The target is a bacterial acetyltransferase.

Target sequence: MSEPTITDVPEQHRYEISVDGVRAGLAAYHDSGDQRDFHHTEIDKAFGGQGLASKLIAYALADTKAAGKQIVPSCSFVEAYVAKHPEYAAQ

Starting nanobody, numbered sequentially along the chain: QVQLVESGGGSVQAGGSLRLSCAASGRTSSIATMAWFRQAPGKERENVAVIIWSDGSTYYAESVKGRFTISRDNAKNTVYLQMNSLKPEDTAVYYCAADDFPSKYPRESYLYRYWGQGTQVTVSS

Backbone model:
Amino acid sequence: MSEPTITDVPEQHRYEISVDGVRAGLAAYHDSGDQRDFHHTEIDKAFGGQGLASKLIAYALADTKAAGKQIVPSCSFVEAYVAKHPEYAAQ
Amino acid sequence: QVQLVESGGGSVQAGGSLRLSCAASGRTSSIATMAWFRQAPGKERENVAVIIWSDGSTYYAESVKGRFTISRDNAKNTVYLQMNSLKPEDTAVYYCAADDFPSKYPRESYLYRYWGQGTQVTVSS
Repeated sequence: MSEPTITDVPEQHRYEISVDGVRAGLAAYHDSGDQRDFHHTEIDKAFGGQGLASKLIAYALADTKAAGKQIVPSCSFVEAYVAKHPEYAAQ
Repeated sequence: QVQLVESGGGSVQAGGSLRLSCAASGRTSSIATMAWFRQAPGKERENVAVIIWSDGSTYYAESVKGRFTISRDNAKNTVYLQMNSLKPEDTAVYYCAADDFPSKYPRESYLYRYWGQGTQVTVSS
């Protein structure tokens, strides 16, 4: 069972998640100053039910915090994730 | 990874027709969606048409519906935009775009990773 690969693609302003070389989803963001606004999260339905959205957002938020940027959870999935993970609600 | 090259732009009088082509090369097997966007001076880039690779489904901006047709040639990895009954308000730079993700929102420009250089279409009255 292959582990997903998650990467930041800053020139496209999104994190991407792939499984076995097939693109399974994305988390799109917009940077403004020190803020990173996560405004769209989508997983291809062919890859649904595997927890990929949670893995993608976990990676993306940790990476964003490590870069010193403030998380703005504009999309509903990221908002719900942050509500359950208060370490990302600060600043 | 994927290169897109547009052709077929030019000048035409109102009521005329043009056919744009967009040839894809590189890792074309990963393409899930292709689209045409346009940008007039001082305006935001807007979606004109989309084609979904897997089933050939198409989407059109309301302003072009019934006048423009998007189509594809899978053997050549090429997408076309047939533009009929052209109006001065169709004047813009037309961009071909592609992505490897089959989004439910295929008309949003931020969901497209690959873009061509653009081709100018000018419609005079």

All structures and binding effects described here are predicted by computer, not measured in a laboratory.

## Positions 99 and 104

In the binder's CDR3 loop, Asp99 forms salt bridges with target Arg14 and Arg23, and Lys104 makes a backbone hydrogen bond to target Glu42. What happens with tyrosine in place of Asp99 and leucine in place of Lys104?

By the model, this variant is far less likely to bind, so the starting design remains the parent, the best design so far. No reliable binding arrangement emerges. Removing a negative charge beside two arginines is a plausible cause, though either mutation could contribute.

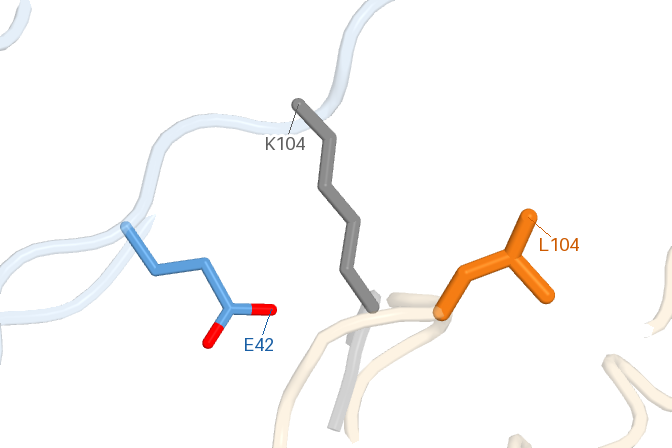
Leucine (orange) in place of binder Lys104 (gray), with target Glu42 (blue). Dashes in these pictures mark polar contacts in a single prediction; some don't hold up in repeat predictions, and the text doesn't count them.

## Position 104

What does serine in place of binder Lys104 do, given that the lysine holds target Glu42 through a backbone bond?

The predicted chance of binding is about the same, and the parent stays. Serine keeps the backbone bond and adds another hydrogen bond to Glu42, while binder Tyr110 loses its backbone bond to target Gln12. The gain and loss may cancel.

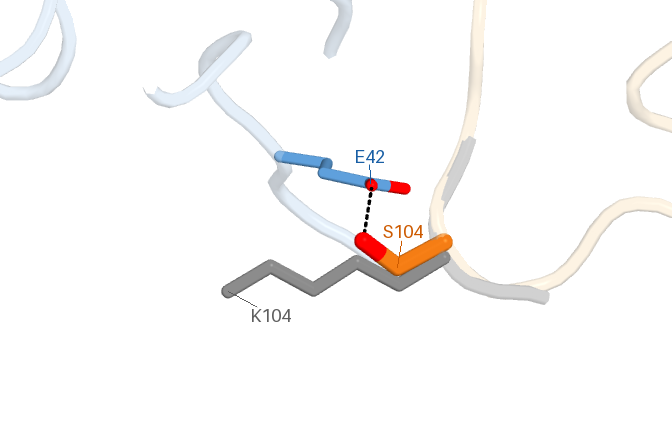
Serine in place of binder Lys104, with target Glu42.

## Positions 102 and 111

Binder Pro102 only grazes target Glu42 and Asp44, while binder Leu111 rests against target Leu26 and makes a backbone bond to Arg14. How does the design fare with serine in place of Pro102 and valine in place of Leu111?

Binding becomes far less likely in the model, which cannot place the variant with confidence. Serine may loosen the loop, or the shorter, branched valine may fit Leu26 poorly. Neither is kept.

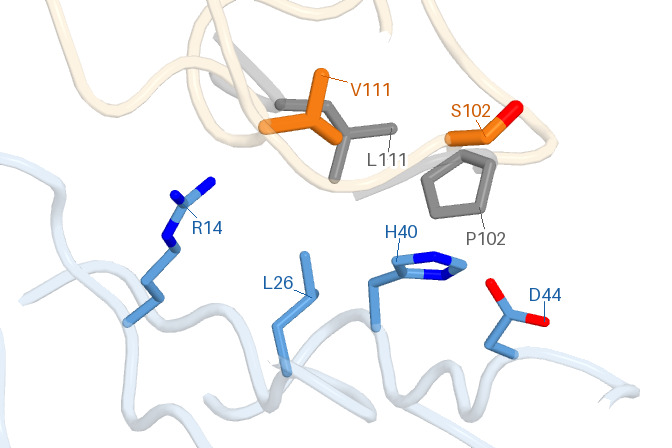
Valine in place of binder Leu111 and serine in place of Pro102, with target Arg14, Leu26, His40 and Asp44.

## Positions 102 and 110

Binder Tyr110 lies against target Ala28, His39 and His40, with a backbone bond to Gln12. What follows from glutamine in place of Tyr110, together with tyrosine in place of the lightly engaged Pro102?

The model rates the pair far less likely to bind than the parent and gives no dependable contacts. Glutamine probably cannot replace a flat ring against the histidines, and tyrosine may be too bulky at 102.

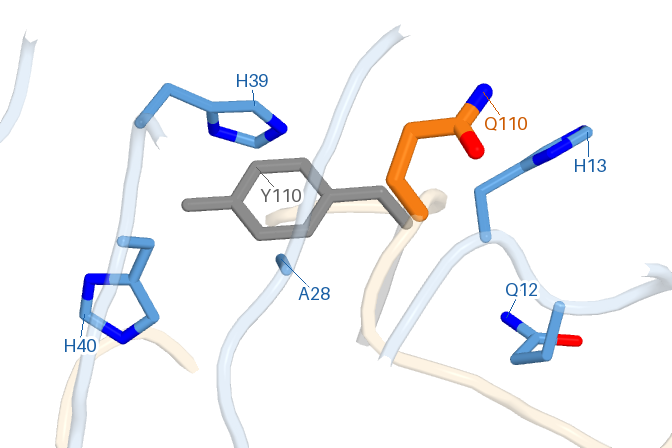
Glutamine in place of binder Tyr110, overlaid on the parent's pose, with target Gln12, Ala28, His39 and His40.

## Positions 102 and 103

Binder Ser103 hydrogen-bonds to target Glu42, which binder Pro102 just brushes. What about arginine in place of Ser103, again with tyrosine in place of Pro102?

This variant is computed to be far less likely to bind, and its position on the target is uncertain. Arginine can pair with glutamate, but two large side chains may crowd a stretch suited to small ones.

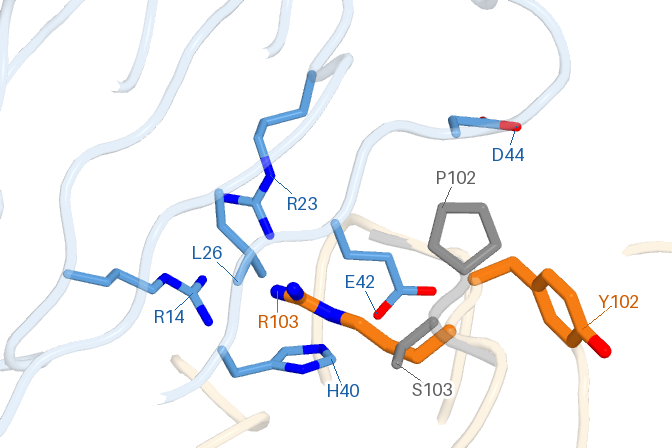
Arginine in place of binder Ser103 and tyrosine in place of Pro102, overlaid on the parent's pose, with target residues including His40, Glu42 and Asp44.

## Position 110

What is the effect of arginine in place of binder Tyr110, whose ring meets target Ala28, His39 and His40?

By the model, binding is less likely, and tyrosine stays. The new contacts cannot be trusted, but this lone mutation suggests that the patch prefers an aromatic ring to a flexible, positively charged chain.

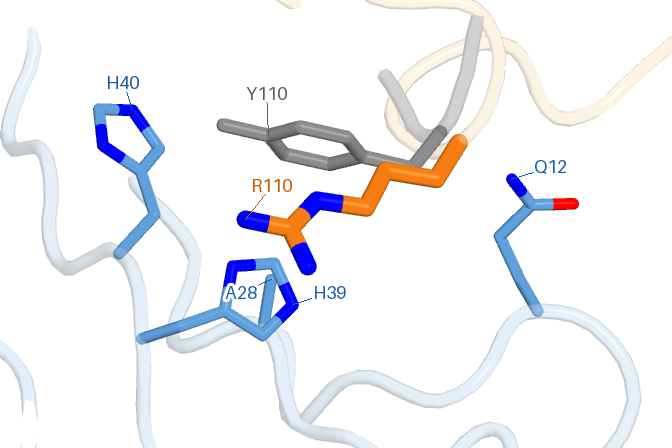
Arginine in place of binder Tyr110, overlaid on the parent's pose, with target Gln12, Ala28, His39 and His40.

## Positions 99 and 103

Binder Asp99 pairs with target Arg14 and Arg23, and binder Ser103 bonds to target Glu42. How do serine in place of Asp99 and threonine in place of Ser103 compare?

They leave the design far less likely to bind, according to the model, with no settled complex. Threonine retains a hydroxyl, so the lost charge at 99 is the more obvious suspect, although the added methyl group could also interfere.

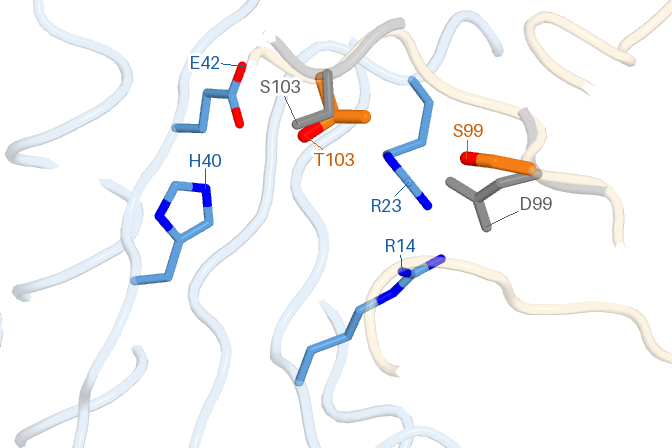
Serine in place of binder Asp99 and threonine in place of Ser103, overlaid on the parent's pose, with target Arg14, Arg23, His40 and Glu42.

## Position 105

Binder Tyr105 leans on target His40. What happens with aspartate in place of Tyr105?

The variant is more likely to bind, by the model, and becomes the parent. Asp105 has no consistent partner on the target, and binder Asp99 loses its salt bridge to target Arg23, so the contacts do not explain the gain. An effect on loop shape or overall charge is possible.

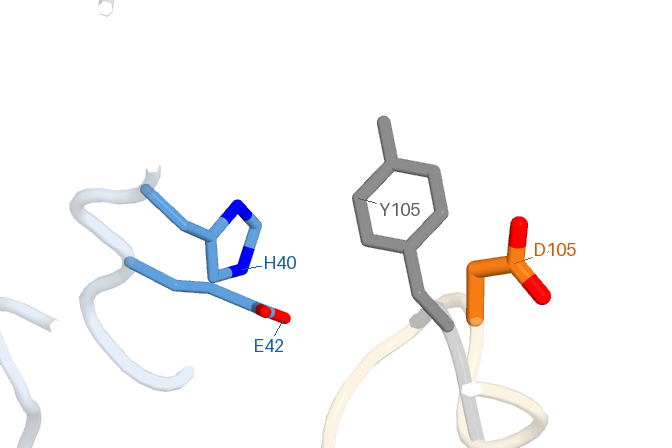
Aspartate in place of binder Tyr105, with target His40 and Glu42.

## Positions 110 and 112

Binder Tyr110 and Tyr112 both make backbone bonds to target Gln12, and the former also covers target Ala28, His39 and His40. What comes of phenylalanine in place of Tyr110 and aspartate in place of Tyr112?

Compared with the new parent, the model finds binding far less likely and offers no convincing arrangement. Phenylalanine preserves the ring at 110, which points tentatively to the change at 112, but the missing hydroxyl could matter too.

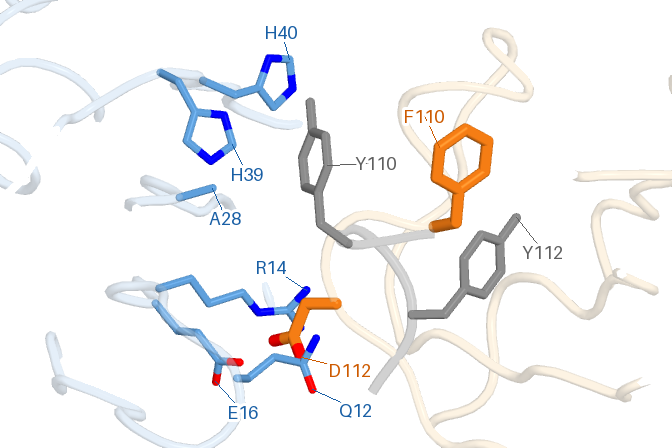
Aspartate in place of binder Tyr112 and phenylalanine in place of Tyr110, overlaid on the parent's pose, with target residues including Gln12, His39 and His40.

## Positions 99 and 112

Binder Asp99 now pairs with target Arg14 alone, while binder Tyr112 keeps its backbone bond to target Gln12. What if the binder has arginine in place of Asp99 and phenylalanine in place of Tyr112?

The predicted likelihood of binding falls steeply, and no contacts can be assigned reliably. Arginine would put a positive charge near target Arg14 and Arg23, making repulsion a reasonable inference, though the phenylalanine's share is unknown.

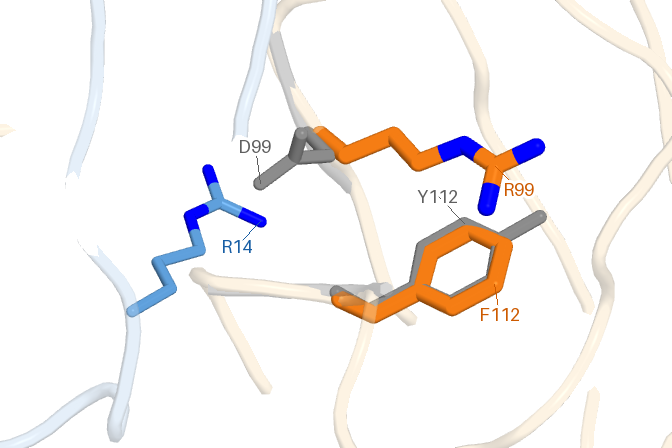
Phenylalanine in place of binder Tyr112 and arginine in place of Asp99, overlaid on the parent's pose, with target Arg14.

## Position 104 again

Binder Lys104 still has its backbone bond to target Glu42. How does proline in place of Lys104 fare?

Proline makes binding far less likely in the model, and the complex is poorly defined. It lacks a backbone amide hydrogen and restricts the chain's shape, either of which could disrupt that bond. Since serine is tolerated here, losing lysine's charge is an unlikely explanation.

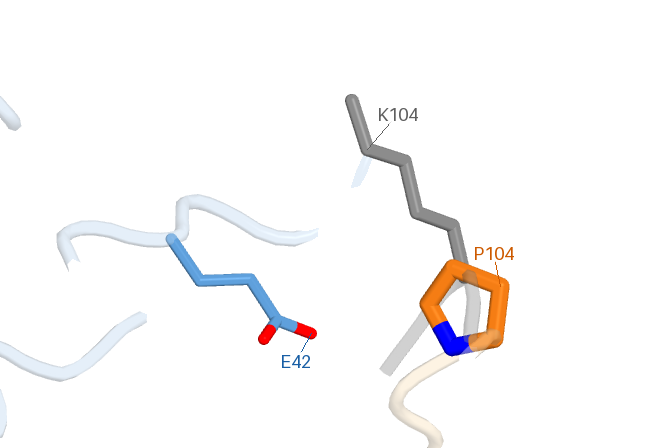
Proline in place of binder Lys104, with target Glu42.

## Position 102

In this parent, binder Pro102 makes only glancing contact with target Asp44. What does alanine in place of Pro102 do?

The model judges this variant more likely to bind, so Ala102 joins Asp105 in the parent. Alanine merely brushes target Glu42, too little to explain the result. It may let neighboring loop residues settle more comfortably while staying small.

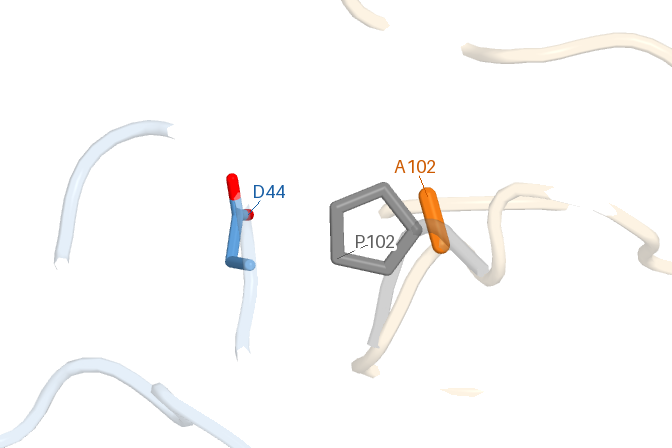
Alanine in place of binder Pro102, with target Asp44.

## Position 103

What follows from leucine in place of binder Ser103, a hydrogen-bond partner of target Glu42?

By the model, the design is far less likely to bind, and it finds no dependable seat on the target. Leucine has no hydroxyl and brings nonpolar bulk toward a carboxylate, so this position probably needs a small polar side chain.

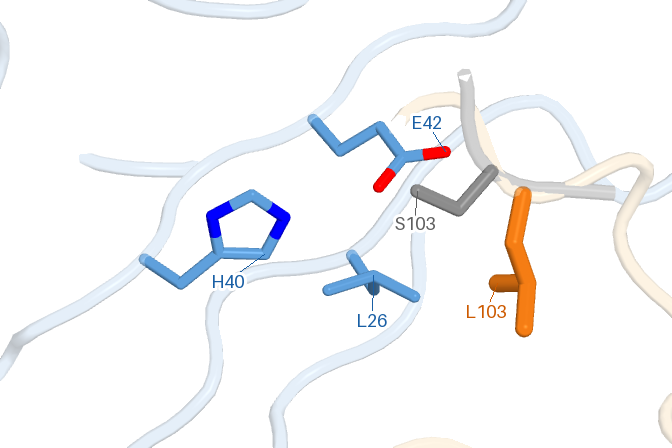
Leucine in place of binder Ser103, with target Leu26, His40 and Glu42.

## Position 110 again

Binder Tyr110 still covers target Ala28, His39 and His40 and makes a backbone bond to Gln12. What about tryptophan in place of Tyr110?

Binding is about as likely as before, by the model, and the parent keeps tyrosine. Tryptophan reproduces the same contacts, suggesting that the patch accepts another aromatic side chain but gains nothing from its extra size.

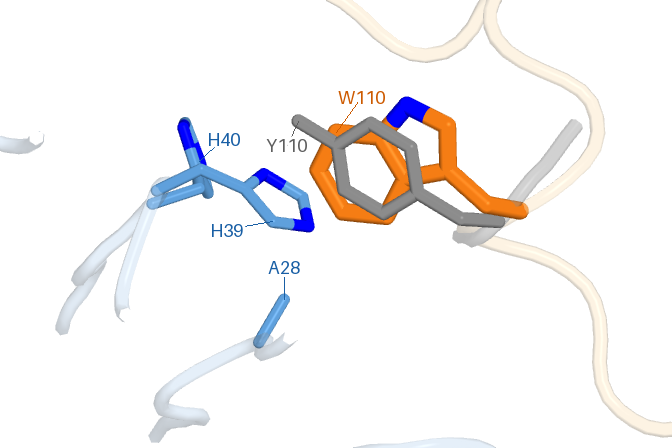
Tryptophan in place of binder Tyr110, with target Ala28, His39 and His40.

## Positions 100 and 104

Binder Asp100 lies against target Arg23 and forms salt bridges with it and Arg14, while binder Lys104 makes its backbone bond to target Glu42. What happens with tryptophan in place of Asp100 and tyrosine in place of Lys104?

The pair is predicted to be far less likely to bind, with no trustworthy placement. Trading an acid for a bulky ring would remove the salt bridges, though tyrosine at 104 may add its own cost.

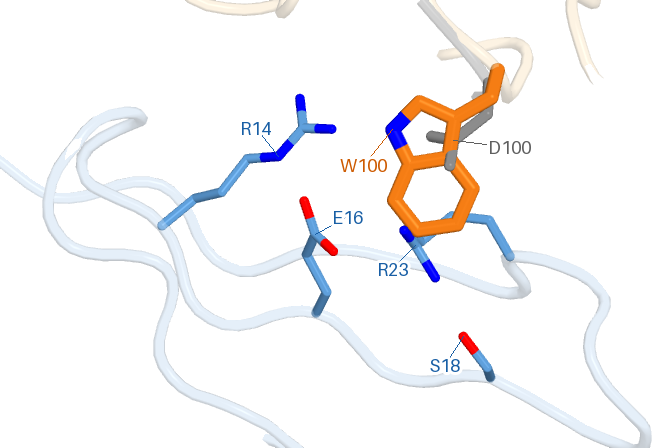
Tryptophan in place of binder Asp100, overlaid on the parent's pose, with target Arg14, Glu16, Ser18 and Arg23.

## Positions 99 and 104 again

Binder Asp99 pairs only with target Arg14, and binder Lys104 has its backbone bond to target Glu42. How does the design respond to glutamate in place of Asp99 and serine in place of Lys104?

It becomes more likely to bind, by the model, and both mutations enter the parent. Glu99 bridges target Arg14 and Arg23, while binder Asp100 gives up its bridge to Arg14. Ser104 keeps the backbone bond and adds another hydrogen bond to Glu42. Serine alone makes little difference in the starting design, so glutamate's longer reach may be what helps, but it is never tested separately.

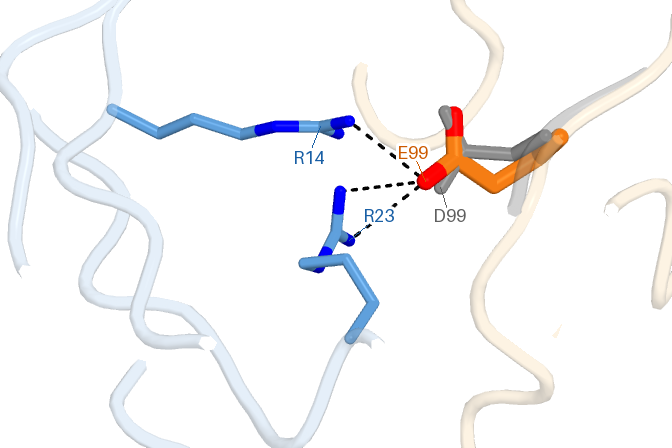
Glutamate in place of binder Asp99, with target Arg14 and Arg23.

## Positions 101 and 110

Binder Phe101 nestles against target Arg23, Ala24, Gly25, Leu26, Glu42 and Asp44, and binder Tyr110 now rests on target Ala28 and His39. What results from histidine in place of Phe101 and serine in place of Tyr110?

The model considers binding far less likely and cannot orient the variant reliably. Histidine is smaller and more polar than phenylalanine, and serine has no ring, so packing may suffer at both sites.

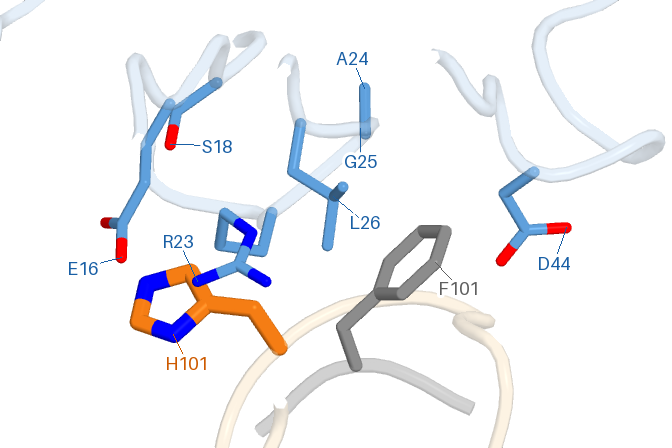
Histidine in place of binder Phe101, overlaid on the parent's pose, with target residues including Arg23, Ala24, Gly25 and Leu26.

## Position 112

Binder Tyr112 meets the target only through a backbone bond to Gln12. What does glycine in place of Tyr112 do?

This variant is far less likely to bind in the prediction, and its contacts are unresolved. Glycine can still make backbone bonds, so the old contact alone does not explain the drop. The ring may support the loop's shape, which flexible glycine would not.

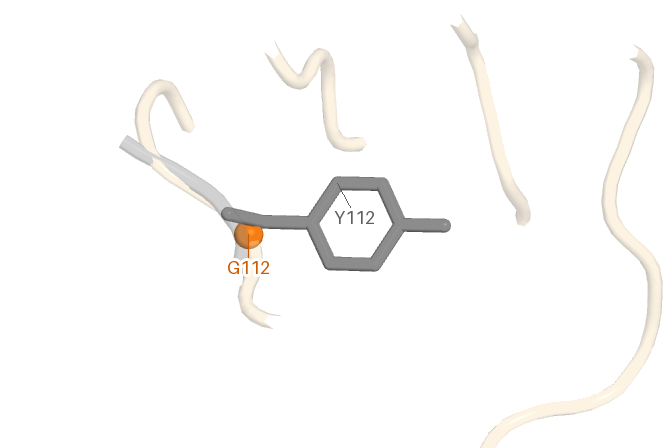
Glycine in place of binder Tyr112, overlaid on the parent's pose, with no target residue near enough to draw.

## Positions 99 and 111

Binder Glu99 bridges target Arg14 and Arg23, and binder Leu111 makes a backbone bond to the same Arg14. What happens with aspartate in place of Glu99 and alanine in place of Leu111?

Binding is far less likely, by the model, and the parent stands. No clear complex emerges. Earlier parents accommodate aspartate, so losing leucine's bulk is the likelier cause, although the shorter acid may contribute.

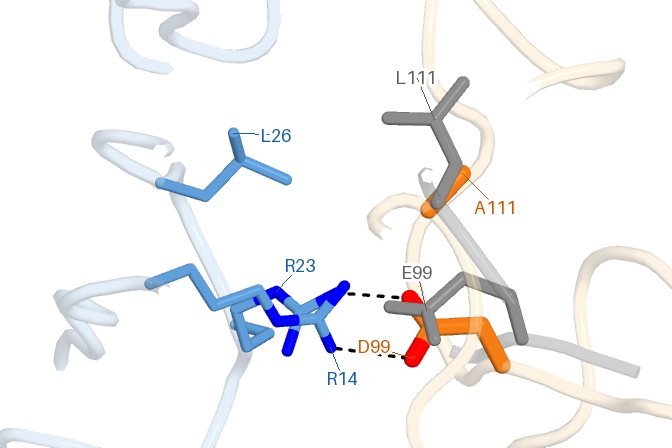
Aspartate in place of binder Glu99 and alanine in place of Leu111, with target Arg14, Arg23 and Leu26.

## What the target wants

The best design overall is: QVQLVESGGGSVQAGGSLRLSCAASGRTSSIATMAWFRQAPGKERENVAVIIWSDGSTYYAESVKGRFTISRDNAKNTVYLQMNSLKPEDTAVYYCAAEDFASSDPRESYLYRYWGQGTQVTVSS

It carries glutamate in place of Asp99, alanine in place of Pro102, serine in place of Lys104 and aspartate in place of Tyr105. By the model, it is far more likely to bind than the starting design, with moderate confidence in the predicted interface.

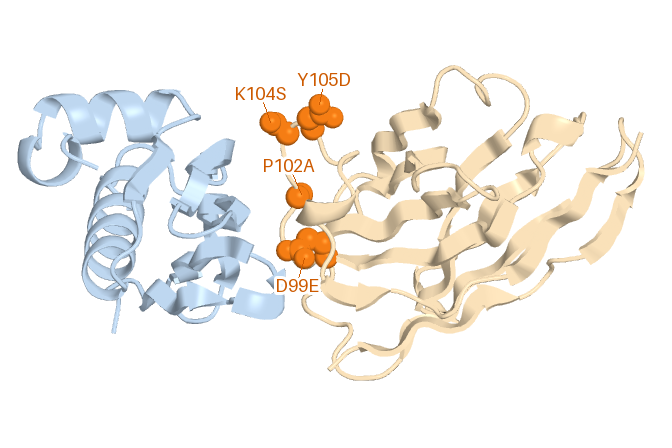
The whole final complex, with the target pale blue, the binder pale orange and side chains that differ from the start as orange spheres.

The predictions favor a CDR3 with acids at 99 and 100 facing target Arg14 and Arg23, and small hydroxyl side chains at 103 and 104 bonding to target Glu42. Aromatic rings supply much of the packing: binder Phe101 against the target strand from Arg23 to Leu26, and tyrosine or tryptophan at 110 against target Ala28 and His39. Binder Leu111 and Tyr112 make backbone bonds, yet their bulk seems worth keeping. Binder Arg113 pairs with target Glu16 but is never varied. Alanine at 102 and aspartate at 105 are favored for reasons the contacts do not reveal.

The predictions argue against leucine at 103, proline at 104, arginine at 110 and glycine at 112. Less directly, because the evidence comes from paired mutations, they also disfavor removing the acids at 99 and 100, adding bulk at 102, and shrinking the side chains at 101 and 111.